Biochemist: The target is an SRCR domain-containing protein from Gnathostomata.

Target sequence: MPSAMPSPCSAPCILAALLFLWAQAQAQNEPAKIQLRLAGSKRKHNEGRVEVYYNGEWGTVCDDDFSIYAATVVCRELGYVEAVSWSPSAKFGQGEGRIWLDNVHCTGREVTLAECSSNGFGVSDCKHSEDVGVVCSTRRIPGFRFVGALANNVEVNHCHYSASPSKPSRS

Starting minibinder: NLPAYPGMSPEAFKEMIRLDLAMVLRDMREHGASEEEIQETKDQYREFLKENGFEEDFEEILKAAQ

Modelled complex:
Amino acid sequence: MPSAMPSPCSAPCILAALLFLWAQAQAQNEPAKIQLRLAGSKRKHNEGRVEVYYNGEWGTVCDDDFSIYAATVVCRELGYVEAVSWSPSAKFGQGEGRIWLDNVHCTGREVTLAECSSNGFGVSDCKHSEDVGVVCSTRRIPGFRFVGALANNVEVNHCHYSASPSKPSRS
Amino acid sequence: NLPAYPGMSPEAFKEMIRLDLAMVLRDMREHGASEEEIQETKDQYREFLKENGFEEDFEEILKAAQ
Repeated sequence: MPSAMPSPCSAPCILAALLFLWAQAQAQNEPAKIQLRLAGSKRKHNEGRVEVYYNGEWGTVCDDDFSIYAATVVCRELGYVEAVSWSPSAKFGQGEGRIWLDNVHCTGREVTLAECSSNGFGVSDCKHSEDVGVVCSTRRIPGFRFVGALANNVEVNHCHYSASPSKPSRS
Repeated sequence: NLPAYPGMSPEAFKEMIRLDLAMVLRDMREHGASEEEIQETKDQYREFLKENGFEEDFEEILKAAQ
């Protein structure tokens, strides 16, 4: 039981304490690491079906409870200043495979879609006829998508750390 | 320190912008962006570099991004 609790156990060794804190940060305090893309046969550079790379697979997001706040988080994570709109009912075409997110609730201040609340990754009763799409502003936030990579020395696609860049939303 | 990304060295900042612009321009061209849209994006990056004190570097960065 104690090792399964989020509370830290006593670990006098510096190495054990560091590994424990690292594991807690990965499991408890950091959002899941995801990548986003815009997809669909009708996509443009700034609009398309929202797809999420998680657990080794690309999947989609259900339109249930989706909002302009969630669209804003998606567009900013892709490097756009803001969202213009979003579309339900697979307007940009149905995806395939997993539906990774459902009942997504964002404040609009999250730096990654993974920080928004939801039913949990892969928990959905939706169909791909409900895949959500977004239209992002054509104005961009230069360098935003690379900030995590520079901070963590890992590939851009997998290096996003949502807490690291304190100012990208202010550019 | 840079206004947009505090603590980043000038060299890291310029490399980040070069990489970002390269990926952006490639994606725009692959997904049907017009030359007018591409020019608007280049202008946005020039403005951003100017705001951070690197306007004189823009043409070199743009050349390396293409």

Structural biologist: Every structure and outcome here is computed, with each verdict resting on how a prediction model scores the interface rather than on an assay.

Biochemist: The first mutant combines D27R and A33Q. How does it fare?

Structural biologist: It is far inferior by the score, and the model cannot place it confidently. Binder D27, in helix 1, formed a salt bridge with target R43, while loop residue A33 grazed target H45. An arginine facing R43 would plausibly turn attraction into repulsion, though A33Q may share the blame.

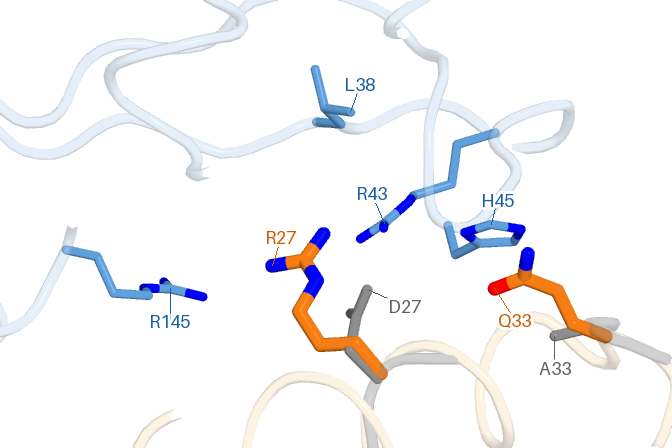
D27R and A33Q overlaid on the earlier pose near target R43 and H45, with old side chains gray, new ones orange and target residues blue. The close-ups each come from a single predicted structure, whose polar contacts are dashed; a bond that most other predictions lack is treated as absent in the text.

Biochemist: What about A12E, in helix 1?

Structural biologist: By the score, it is level with the starting design, which remains the running best. The alanine only brushed target L150, and the glutamate finds no lasting partner. The pose shifts and binder M16 loses L150, suggesting that this contact matters little.

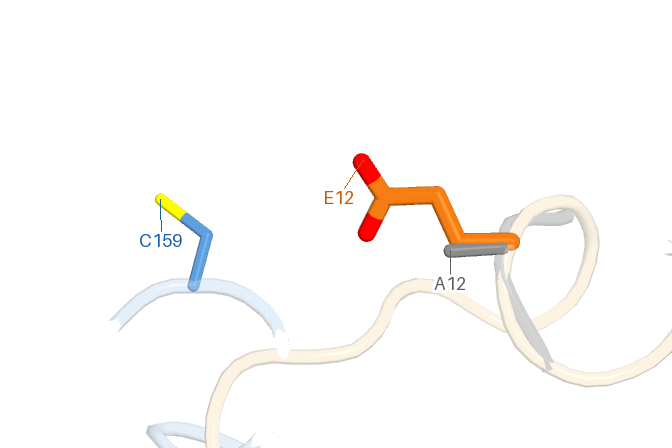
A12E with target C159, the old binder overlaid on the new pose.

Biochemist: And F48I, in helix 2?

Structural biologist: That mutant is much less likely to bind, by the model. Binder F48 rested against target P142, and with isoleucine no reliable pose emerges. Aromatic faces stack well on proline rings, so a smaller, branched side chain probably makes a poor substitute.

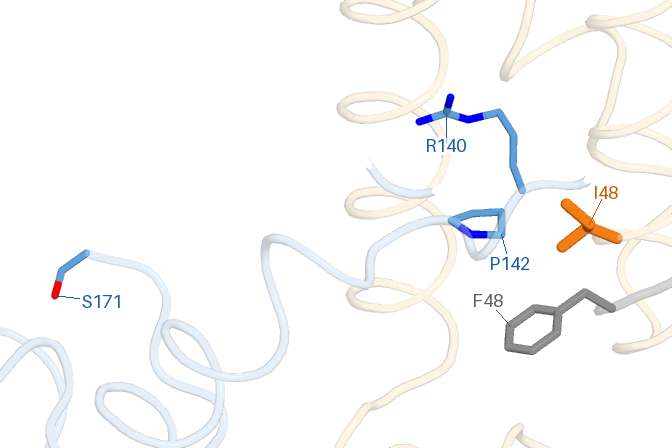
F48I beside target R140 and P142.

Biochemist: How does I17V compare?

Structural biologist: The score is essentially unchanged. Binder I17 meets target P142 from helix 1, whereas valine, one carbon shorter, makes no consistent contact in a shifted pose. That piece of packing seems dispensable, but the edit is not kept.

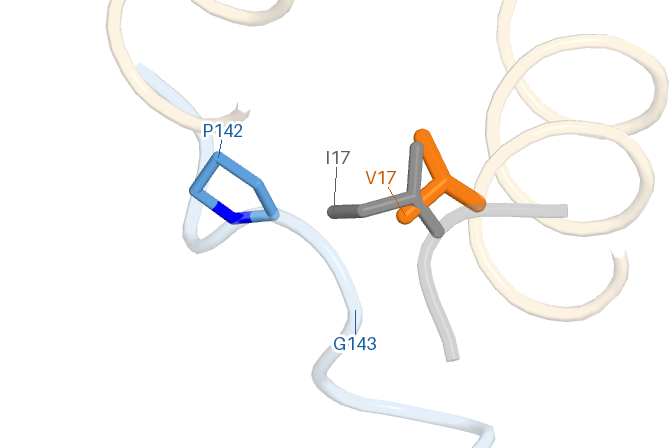
I17V near target P142 and G143.

Biochemist: Next come L19K and D20H, together in helix 1.

Structural biologist: They leave the binder inferior by the score. Its L19 lay against target F146, and its D20 hydrogen-bonded to the backbone of target G143 while packing on G143 and F146. After the pose moves, the lysine has no stable contact and the histidine only skims target G143 and F144. Losing either the hydrophobic contact or the backbone bond could explain it.

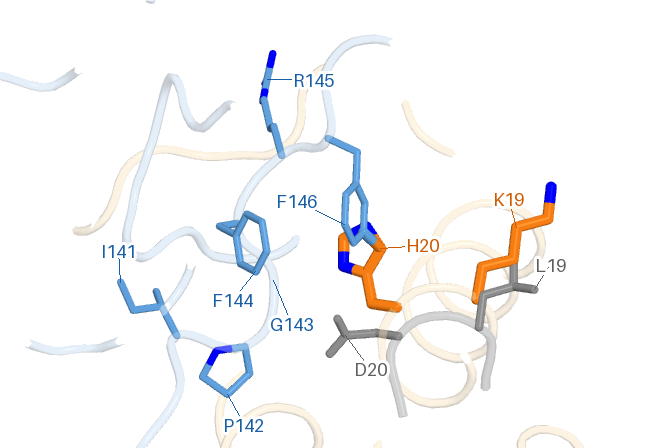
L19K and D20H along the target stretch from I141 to F146.

Biochemist: What does E37D do in helix 2?

Structural biologist: It is about as likely to bind as the running best, by the model. Both acids make only glancing contact with target H45, so shortening the side chain presumably changes little. The pose shifts, and binder M16 again lets go of target L150 without apparent cost.

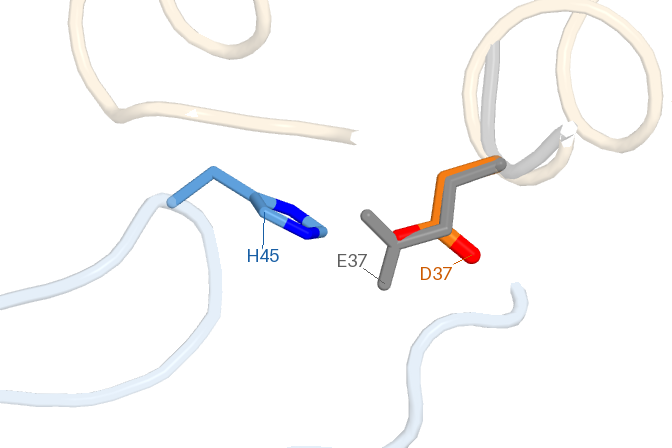
E37D and target H45, the old binder overlaid on the new pose.

Biochemist: And H31Y, in helix 1?

Structural biologist: It ties by the score, so the starting design stays. Binder H31 packed against target R43, K44 and H45 and hydrogen-bonded to R43. Tyrosine keeps the packing without that bond, and in the shifted pose binder L2 reaches target I141. The ring may matter more than the hydrogen bond.

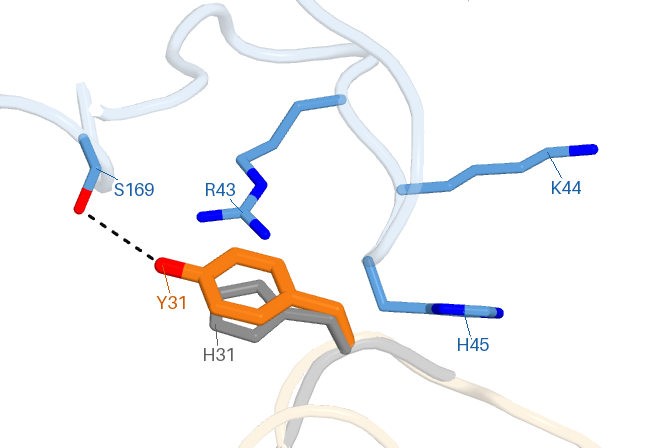
H31Y beside target R43, K44 and H45, the old binder overlaid on the new pose.

Biochemist: What happens with D27E plus A33I?

Structural biologist: By the model, this pair is less likely to bind. Its placement is uncertain, so I cannot say what becomes of binder D27's salt bridge to target R43. Glutamate preserves the charge but reaches further, and isoleucine adds bulk where alanine just touched target H45. Either could disturb the fit.

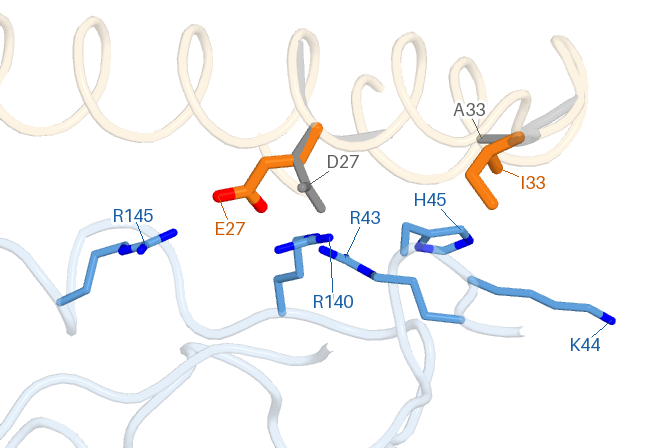
D27E and A33I overlaid on the earlier pose near target R43, K44 and H45.

Biochemist: The next mutant has A33L and Y45W.

Structural biologist: It is greatly inferior by the score and has no dependable pose. Binder Y45, in helix 2, sat against target P142, where tryptophan may be too large. Leucine could also crowd target H45. Each replacement of binder A33 has come with a loss, but always alongside another edit, so its role is unresolved.

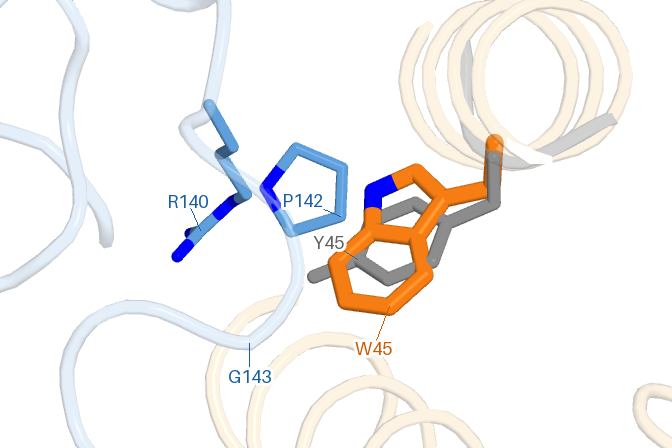
Y45W overlaid on the earlier pose near target R140, P142 and G143.

Biochemist: How about P6Y with M16R?

Structural biologist: By the score there is little difference, and neither edit is retained. In helix 1, binder M16 packed against target G143, F146 and L150. With the pose shifted, the arginine sits near target R145, a like charge. Meanwhile the loop tyrosine reaches target S166 and K167, where proline had no regular partner. A gain may be offsetting a loss.

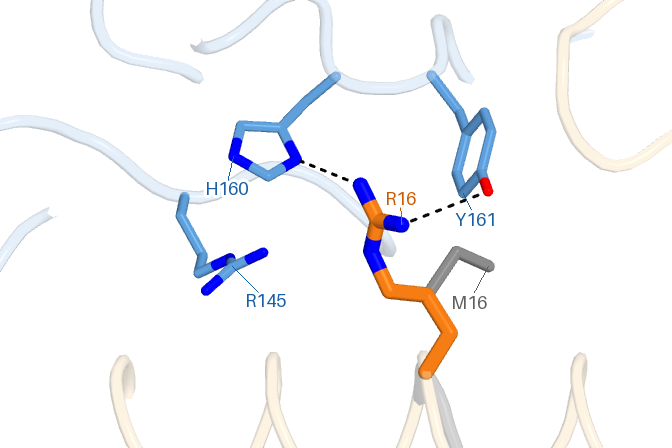
M16R near target R145, H160 and Y161, the old binder overlaid on the new pose.

Biochemist: And V24L with F48A?

Structural biologist: The model makes this mutant less likely to bind and gives it no trustworthy pose. Binder V24, in helix 1, leaned on target R140, and F48 covered target P142. Losing the ring is a reasonable suspect given F48I, although this drop is milder and the leucine's contribution is unknown.

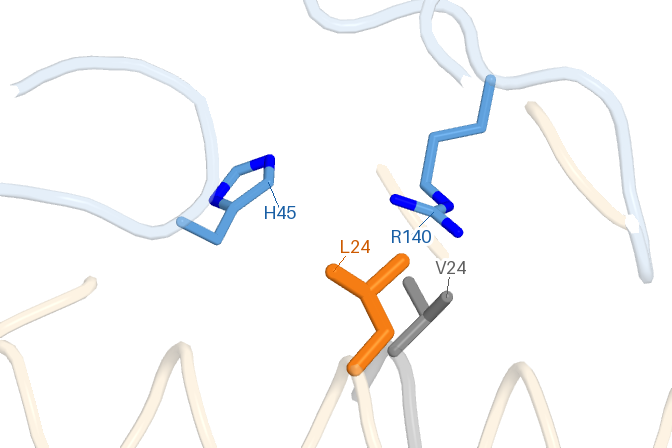
V24L beside target H45 and R140.

Biochemist: What does H31F give?

Structural biologist: It is superior by the score and becomes the running best. The pose shifts, and phenylalanine packs against target R43, K44 and H45 while giving up histidine's hydrogen bond to R43. A wholly nonpolar ring may suit the hydrocarbon portions of those side chains. Tyrosine touched the same residues and only tied, however, and the contacts don't explain that difference.

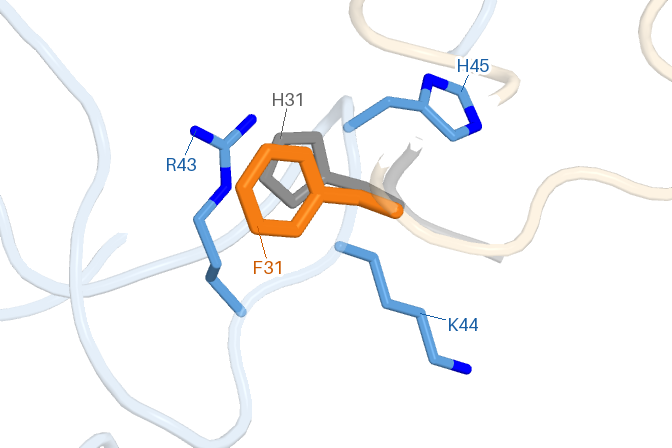
H31F with target R43, K44 and H45.

Biochemist: On that background, what do M16Q and M28N do in helix 1?

Structural biologist: They make the binder far less likely to bind, by the model. Glutamine keeps methionine's contact with target F146 but loses G143, and asparagine trades packing on target H45 for a hydrogen bond. As the pose moves, binder F31, A33 and E37 gain contacts with H45, while binder I17 leaves target P142 and binder M23 leaves F146. The added polar bonds apparently cannot replace the hydrophobic packing, though neither edit is isolated.

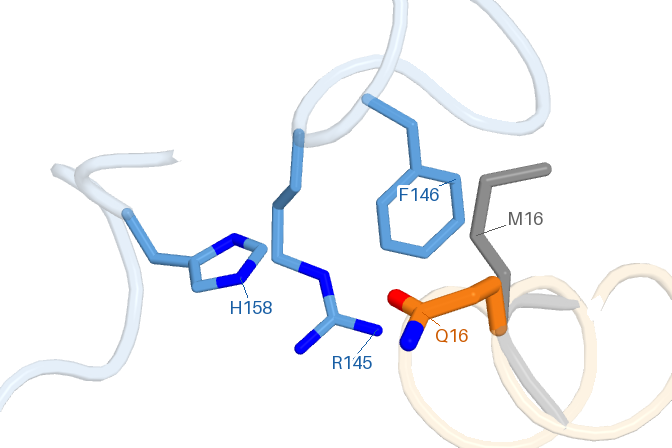
M16Q near target R145, F146 and H158, the old binder overlaid on the new pose.

Biochemist: Then V24E and R26A, also in helix 1?

Structural biologist: This mutant is far superior by the score, and both edits carry forward. Valine merely packed against target R140. Glutamate retains that, forms salt bridges with target R140 and R145, and hydrogen-bonds to target Y80. An acid suits this basic patch and is the likelier cause. Binder position 26 has no consistent contact before or after, but removing its positive charge could also help.

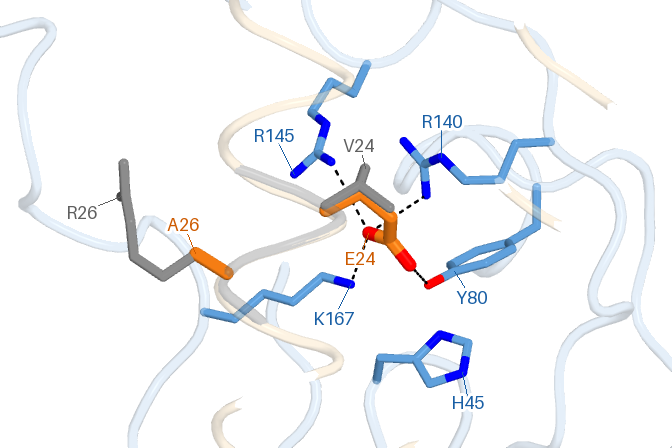
V24E and R26A near target Y80, R140 and R145, the old binder overlaid on the new pose.

Biochemist: How does D20K with D27E compare?

Structural biologist: It is inferior to the running best by the score. There, binder D20 forms salt bridges with target R140 and R145 besides its backbone bonds. Lysine loses those bridges and, in a shifted pose, contacts target L15, I141, P142 and F144. Binder Y5, M16 and I17 gain packing on F144, but Y5 and M16 leave target G143. Binder E27 still pairs with target R43, though it loses aspartate's contact with target H45. I suspect the charge reversal, without being able to separate the edits.

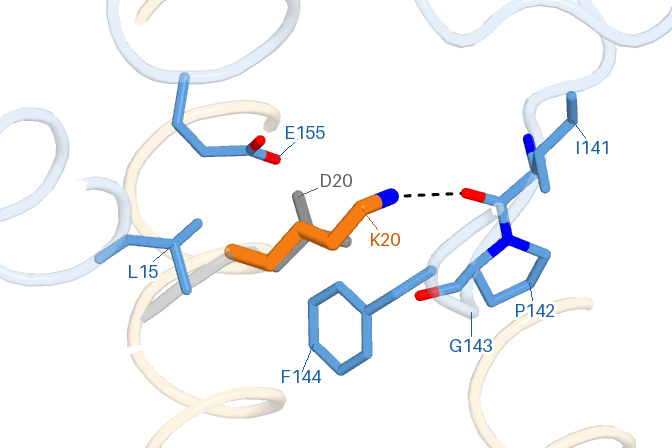
D20K near target L15, I141, P142 and F144, the old binder overlaid on the new pose.

Biochemist: What about P3I and E40D?

Structural biologist: By the model, the pair is more likely to bind, and it becomes the running best. Neither proline nor isoleucine holds a contact from the binder's opening loop. In helix 2, aspartate lightly touches target T138 and R139, where glutamate had no steady partner. An acid near arginine is sensible, but such faint contacts don't account for the gain.

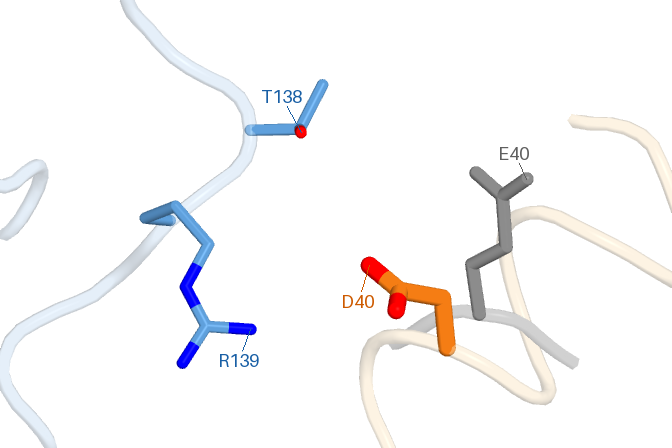
E40D beside target T138 and R139.

Biochemist: And D20Q with D27E?

Structural biologist: That mutant is far inferior by the score. Glutamine stays against target G143 and F146 and bonds to the F146 backbone, but cannot form aspartate's salt bridges with target R140 and R145. Binder E27 pairs with target R43 and R145 while losing H45. The pose shifts, with binder M28 gaining R140 and binder Y5 and M16 leaving G143. Every replacement of binder D20 has removed its charge and accompanied a loss, which suggests the acid matters, though none came alone.

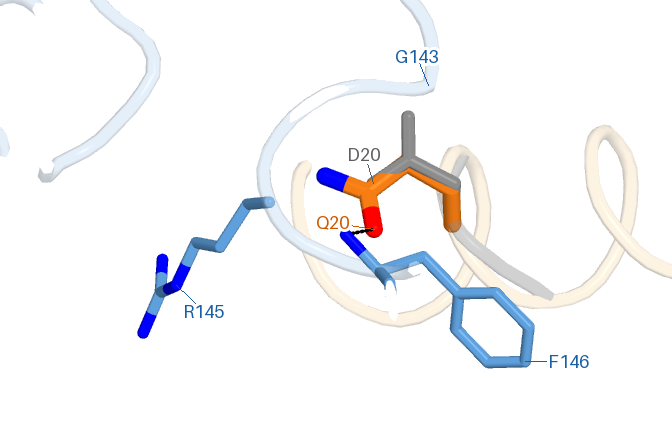
D20Q near target G143, R145 and F146, the old binder overlaid on the new pose.

Biochemist: Which design is best overall?

Structural biologist: The one carrying P3I, V24E, R26A, H31F and E40D. It is far superior to the start by the score, and its predicted interface is confident.

Final sequence: NLIAYPGMSPEAFKEMIRLDLAMELADMREFGASEEEIQDTKDQYREFLKENGFEEDFEEILKAAQ

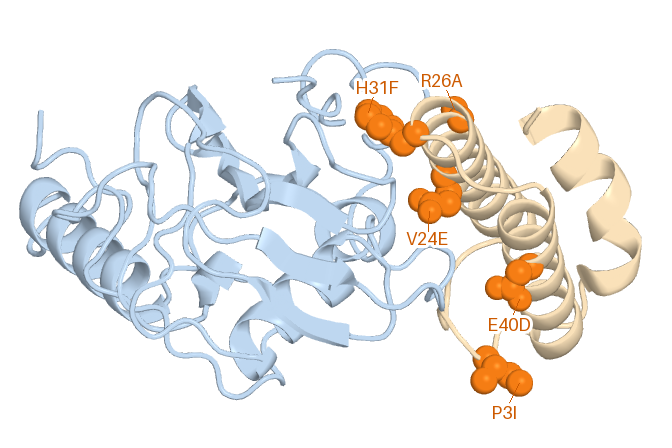
The final complex, with the target pale blue, the binder pale orange and side chains that differ from the start as orange spheres.

Biochemist: So what does this target want from a binder?

Structural biologist: The predictions favor acids facing the arginines of its loops: binder D20 and E24 for target R140 and R145, and binder D27 for target R43. They also favor nonpolar packing around those charges. Binder F31 lies against target R43 and K44, binder M28 against target H45, and binder M16, L19 and M23 against target F146. The aromatic rings of binder Y45 and F48 cover target P142, while binder Y5 and Q44 hydrogen-bond to the target's backbone.

The clearest thing to avoid is losing the ring at binder position 48. On the evidence of paired edits only, the predictions also disfavor removing the acid at 20, reversing or lengthening the one at 27, enlarging 33 or 45, and making both 16 and 28 polar.